Researcher: One lysine stands out at this site on the target, a bacterial phosphoribosyltransferase, because it meets the starting nanobody through a salt bridge, a backbone hydrogen bond and aromatic packing all at once.

The target sequence is: MDTLYDRAEAGRELARLLKSYEKETPIILGMPRGGVVVAYEIASLLHAPLDVIVTRKIGAPNQPEFAIGAIAPGDIVLLNKEVIKDIQLSNTEIQSLIDNETQEMKRRLKLYRGNRPAIDVKNKTIIVADDGLATGLTALAAIRSLRQLHPKKIILAMGACARDSTKRLQQEVDELICLLTPEPFYAVGQWYRYFDQTTDEEVIQLLTLNRNALSEIAMIQERAE

The starting nanobody is: QVQLVESGGGLVQAGGSLRLSCAASRSGTRFYLMGWYRQAPGKQRELVADIDDDGNTKYADSVKGRFTIARDNAKNTAYLQMNSLKPEDTAVYYCNALEDDPIALLLWGQGTQVTVSS

Structure prediction before any mutation:
Amino acid sequence: MDTLYDRAEAGRELARLLKSYEKETPIILGMPRGGVVVAYEIASLLHAPLDVIVTRKIGAPNQPEFAIGAIAPGDIVLLNKEVIKDIQLSNTEIQSLIDNETQEMKRRLKLYRGNRPAIDVKNKTIIVADDGLATGLTALAAIRSLRQLHPKKIILAMGACARDSTKRLQQEVDELICLLTPEPFYAVGQWYRYFDQTTDEEVIQLLTLNRNALSEIAMIQERAE
Amino acid sequence: QVQLVESGGGLVQAGGSLRLSCAASRSGTRFYLMGWYRQAPGKQRELVADIDDDGNTKYADSVKGRFTIARDNAKNTAYLQMNSLKPEDTAVYYCNALEDDPIALLLWGQGTQVTVSS
């Protein structure tokens, strides 16, 4: 069968492929919401810290599933040039859409992280995980945001990837791993047997579980001394 | 890595003129769309003018006939000529540019203050 069972199983499969990176003490970043489920499984097997990289797709006003762009932290805004040329949205409408998604991005970041600082990625091996790579807009926005922070290397780990987007994103990162690269590709969820929407509460729970697991490992190591 | 740098702002009397410039920090970057926006205190940022790589322009109604946008593709620079300035034109003016790429990065400058005294 050429489908993935769910995000957690995809994450476990990706984790096995990424096992050799454990020696590099990587940081795992999940793209909320669904990407955090995938990232959690990777972080668990690699005994690595888990954090979020919050991006937002910018949808057309009357067709929210139709992406005109994406945003990420550090004032990253990507726009689909062909769509911008074809859509006769006013610049005020485009800026309003960017502002709305920026507000939501900041709200989600506060919700998931609370008062905790972002994990420092400078000079670190970073594994960015998501459930899939359709157009690649949000993934590219995340990469551009991360490059501003000077990581050692960036690896993308994805469940299901569109082939054209894979070719583009391979040039932007040190390694791209996709479990499936199927054609034709219309949506990420098409390649999962179970693809229910991940909730904010689930994201928060997974982040907490990761922190608790790492704290337990540190306490065991302290006692062994 | 590419940054936009604005210049030409300042204090001017009503009825006066200013010319703003916006240049990329690196040569070789091509832009599809370059534009000027402004933000007055307590107001939303608004489009003033933009210009595409073919020279097609768009202007806010409030500046039509007074402001002219131009670009020099060889220098990768946009200009905003502002004539017949009014106190209501007082704002921080921001340049932006959209890379000439299918998935284009939108770049913003840090802004330049324009103050029009009565």

Modeller: That is target K81, numbering sequentially along each chain, with no antibody scheme. All the structures and binding outcomes here are computed predictions, and none comes from an experiment.

The binder's CDR3 runs along a target strand, with P102, A104 and L106 making backbone hydrogen bonds to target K81, L79 and V77 respectively. Between them, binder I103 and L105 lie against largely hydrophobic surface. Each design mutates the baseline, meaning the best binder so far.

Researcher: Is the I103D design predicted to outperform the baseline?

Modeller: No, it falls far short. In CDR3, I103 nestles against target L78, N80, L137, L140 and R168. Aspartate forms a salt bridge with R168 but loses L78 and N80. The ion pair probably cannot repay the cost of placing a charge beside L137 and L140.

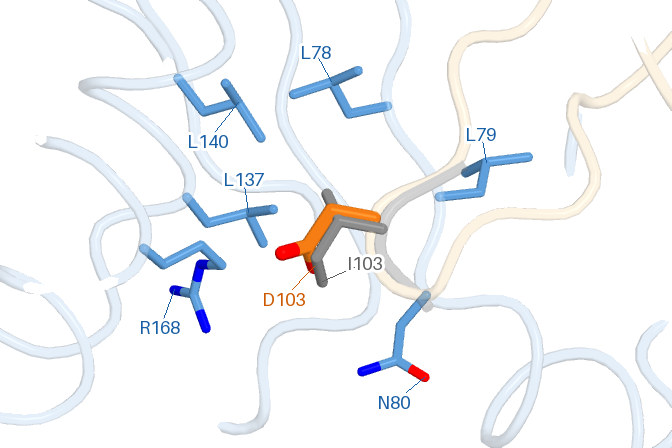
Close-up of I103D, with the old side chain in gray, the new one in orange, and target L78, L79, N80, L137, L140 and R168 in blue. Throughout, dashed lines are the polar contacts of just the one model drawn; the description keeps to bonds found in a majority of the models.

Researcher: Does Y32D, in CDR1, damage predicted binding?

Modeller: No, it holds about steady, and the baseline keeps Y32. The tyrosine rests on target K81 and K85, whereas aspartate makes a salt bridge to K81. Binder L98, E99 and D101 also gain contacts with that lysine, while L98 leaves target L79 and binder I103 leaves target L140. The gains and losses may cancel.

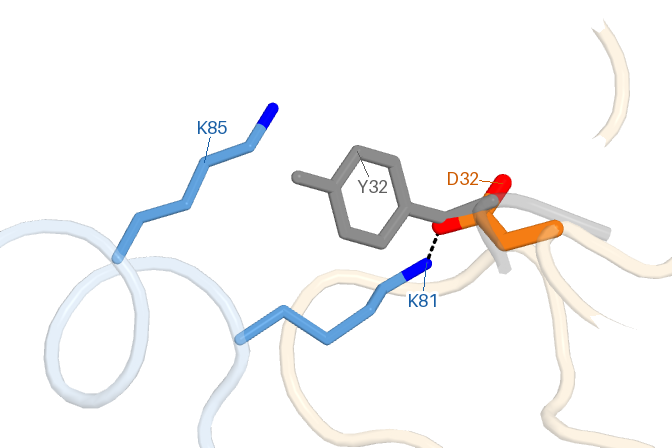
Close-up of Y32D with target K81 and K85.

Researcher: Does A104F strengthen or weaken the modelled complex?

Modeller: It weakens it greatly in the prediction. A104 bonds through its backbone to target L79, but with phenylalanine the binder has no reliable placement, so there are no new contacts to read. A ring may not fit where the two backbones come together.

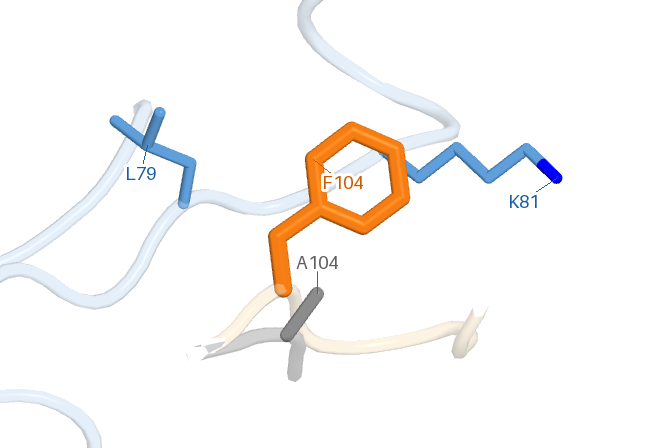
Close-up of A104F with target L79 and K81.

Researcher: How would you characterise the effect of A104G?

Modeller: Favourable: predicted binding improves, and this becomes the baseline. Glycine makes the same backbone hydrogen bond to target L79 as alanine, so the contacts do not explain the gain. Losing the methyl group may let the loop sit closer or adopt a more comfortable backbone shape.

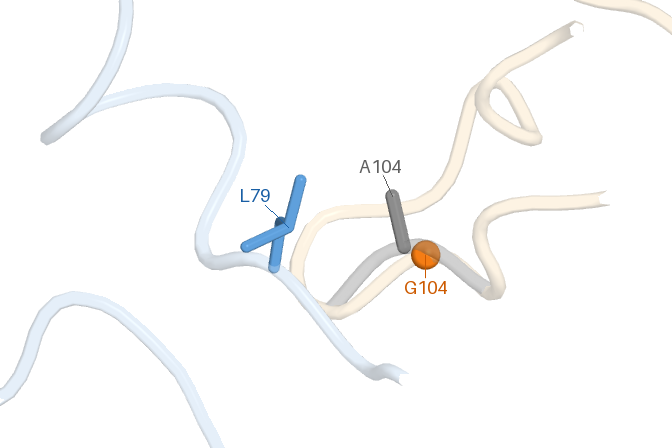
Close-up of A104G with target L79.

Researcher: Does G104S raise predicted binding?

Modeller: No, it lowers it sharply. The bond to target L79 survives, and binder L33 gains packing on target N91, but binder I103 loses target L140 and binder L105 loses target I76. Even a small polar side chain here seems to unsettle the hydrophobic neighbours on both sides.

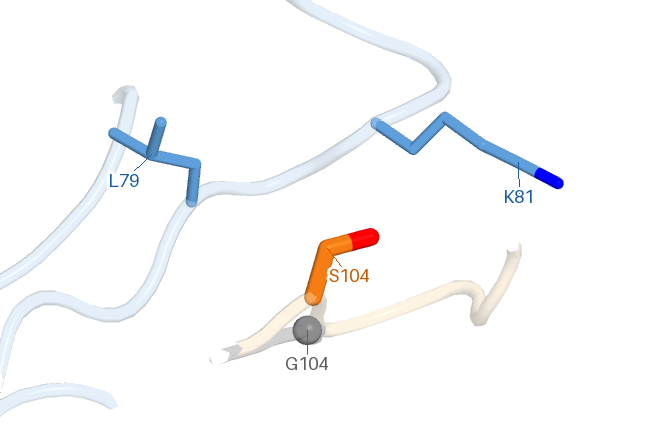
Close-up of G104S with target L79 and K81.

Researcher: Any binding benefit from G104V?

Modeller: None, it is a large predicted liability. Where glycine pairs with target L79, valine leaves the binding arrangement uncertain. Valine usually suits strands, but its branching close to the backbone probably demands too much room here.

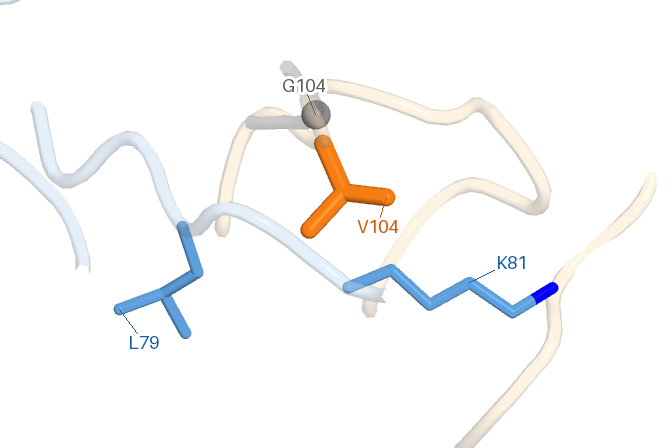
Close-up of G104V with target L79 and K81.

Researcher: Is P102F expected to bind better than the baseline?

Modeller: No, it is expected to bind worse. This CDR3 position keeps its backbone bond to target K81, and the new ring adds packing against target R168. Proline restricts the backbone, so it may hold the loop in a shape worth more than the added contact.

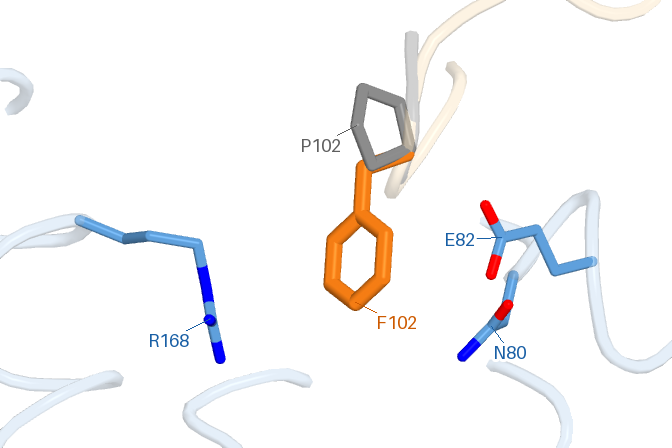
Close-up of P102F with target N80, E82 and R168.

Researcher: Does G104Y harm binding?

Modeller: Yes, predicted binding suffers badly. The glycine's backbone pairing with target L79 gives way to a complex with no dependable geometry. As with phenylalanine, bulk is the likely problem, and adding a hydroxyl offers no rescue.

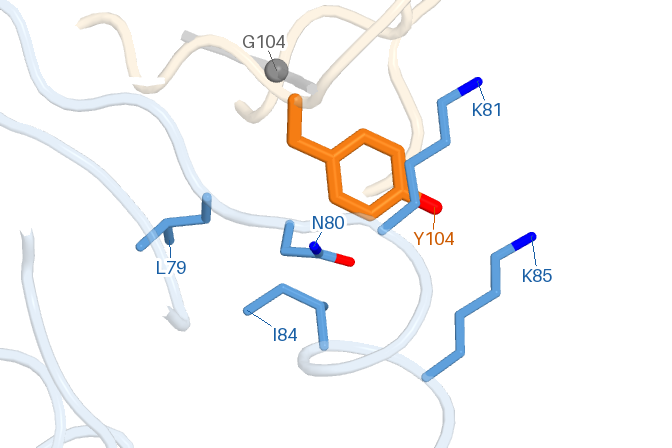
Close-up of G104Y with target L79, N80, K81, I84 and K85.

Researcher: Does I103L make the complex stronger or weaker?

Modeller: Much weaker, as modelled. Leucine keeps target L137 and L140 but gives up L78 and N80, instead packing on target R168 and making a backbone hydrogen bond to it. Binder D101 picks up a salt bridge to R168, while binder P102 loses its bond to target K81. Moving the side chain's branch point appears to draw the loop away from the strand, so hydrophobicity alone seems insufficient.

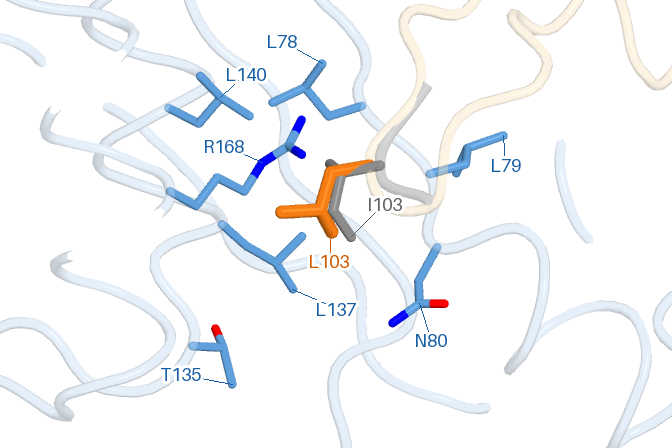
Close-up of I103L with target L78, L79, N80, T135, L137, L140 and R168.

Researcher: What effect does D101W have?

Modeller: An unfavourable one: computed binding drops. In this baseline, the CDR3 aspartate only grazes target K81, and tryptophan does no more. Binder I103, however, loses target L140, suggesting that the larger, uncharged residue disturbs the loop without earning a useful contact of its own.

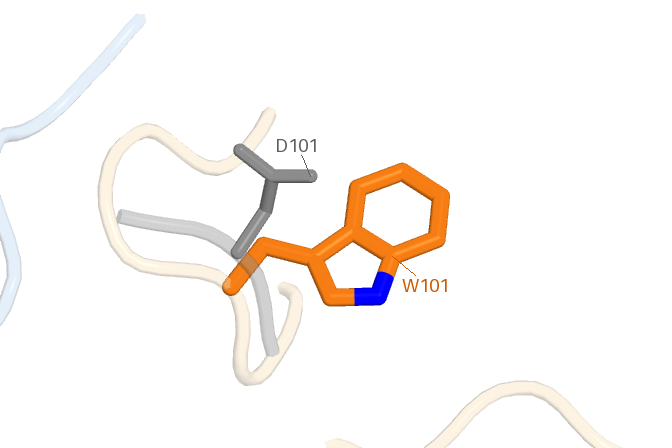
Close-up of D101W, with no target residue near enough to be drawn.

Researcher: Does G104L increase binding?

Modeller: No, predicted binding falls steeply. Glycine bonds to the backbone of target L79, whereas the leucine design cannot be placed with confidence. Alanine, serine, valine and the aromatics also trail glycine, which fits a shortage of space or a need for glycine's backbone freedom.

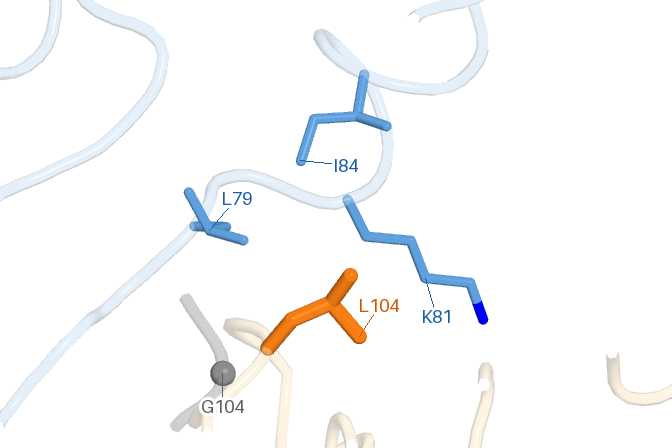
Close-up of G104L with target L79, K81 and I84.

Researcher: Is anything gained from L98R in the binder?

Modeller: No predicted benefit and no harm, so L98 stays. At this position near the start of CDR3, both residues lean on target L79, and arginine adds a hydrogen bond to target N91. Its long aliphatic stem probably stands in for leucine, while the new bond may only offset the water it displaces.

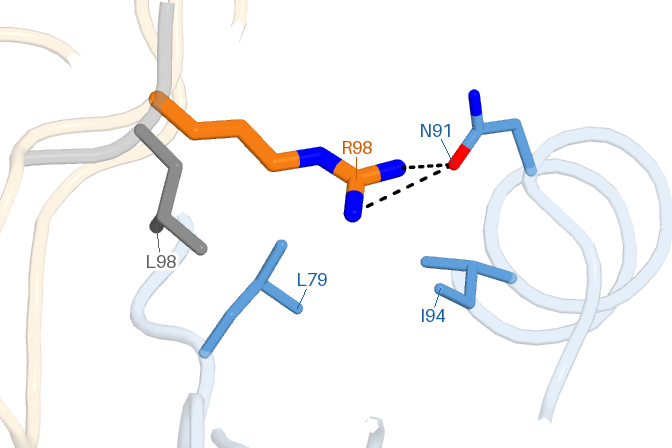
Close-up of L98R with target L79, N91 and I94.

Researcher: Is it fair to say that L33F outperforms the baseline?

Modeller: Yes, it is predicted to bind better, and F33 joins G104 in the baseline. The CDR1 leucine only brushes target N91, whereas phenylalanine packs against it. The broad, flat ring probably fills space against this helix residue, adding support outside the strand pairing.

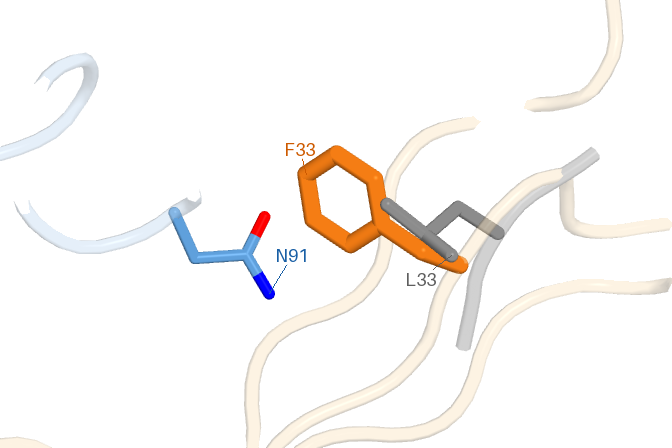
Close-up of L33F with target N91.

Researcher: Does K58A damage binding?

Modeller: No, predicted binding is about the same, and the mutation is not carried forward. In CDR2, K58 makes only glancing contact with target S90, and alanine makes no lasting contact with the target. There seems to be little to lose here.

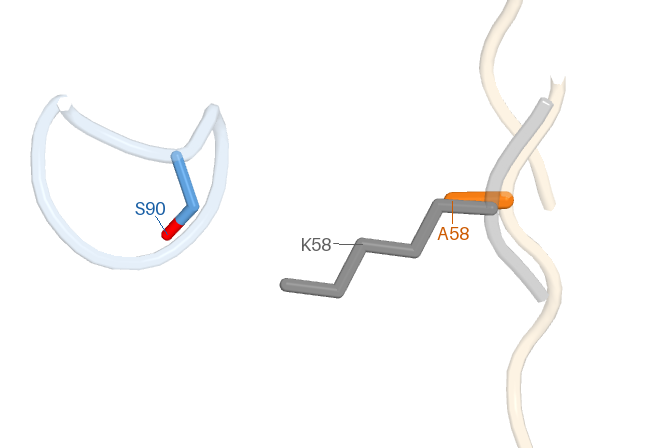
Close-up of K58A with target S90.

Researcher: Does I103G strengthen or weaken the complex?

Modeller: It is predicted to weaken it severely. In the current baseline, I103 sits against target L78, N80 and L137, and glycine trades all of that for a backbone bond to target L79. Binder D100 gains packing on target K81, but binder P102 loses its bond to that lysine. The isoleucine probably both covers the hydrophobic patch and keeps the loop aligned.

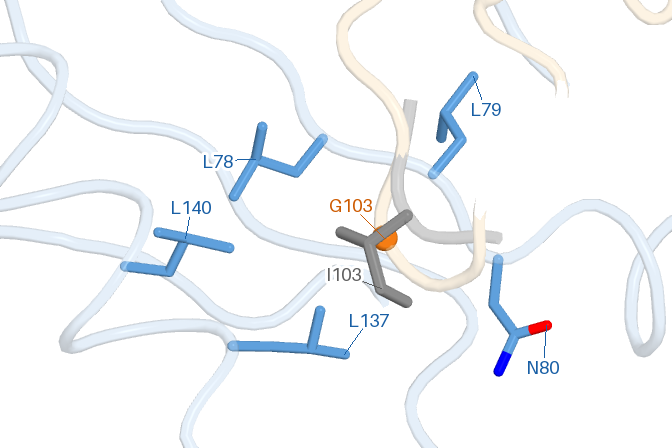
Close-up of I103G with target L78, L79, N80, L137 and L140.

Researcher: Which design comes out best overall?

Modeller: A104G+L33F, which is predicted to bind far better than the starting nanobody and has a confidently modelled interface.

Its sequence is: QVQLVESGGGLVQAGGSLRLSCAASRSGTRFYFMGWYRQAPGKQRELVADIDDDGNTKYADSVKGRFTIARDNAKNTAYLQMNSLKPEDTAVYYCNALEDDPIGLLLWGQGTQVTVSS

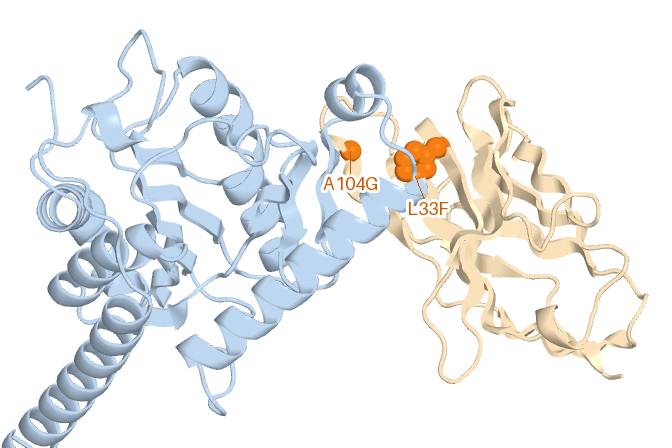
The whole final complex, with the target in pale blue, the binder in pale orange and the changes from A104G+L33F as orange spheres.

Researcher: So what does this target want from a binder?

Modeller: The predictions favour a CDR3 that pairs with the target's backbone, through binder P102, G104 and L106 to target K81, L79 and V77. Glycine does best among the residues tried at 104, and isoleucine at 103, where it fits against target L78, N80 and L137. Leucines complete the hydrophobic contact, with binder L105 on target I76 and L78, binder L106 on target V77 and L79, and binder L98 on target L79.

Around that core, target K81 takes packing from binder Y32 and a salt bridge from binder D100. Target N91 takes a hydrogen bond from binder D50 and favours phenylalanine over leucine at binder position 33, while the framework's W108 rests on target Q95. The binder tolerates aspartate at 32, arginine at 98 or alanine at 58, without gain.

The predictions argue against adding a side chain at 104, against charging, reshaping or removing the one at 103, and against tryptophan at 101 or phenylalanine at 102. They favour preserving the loop's fit along the strand over collecting new contacts with target R168.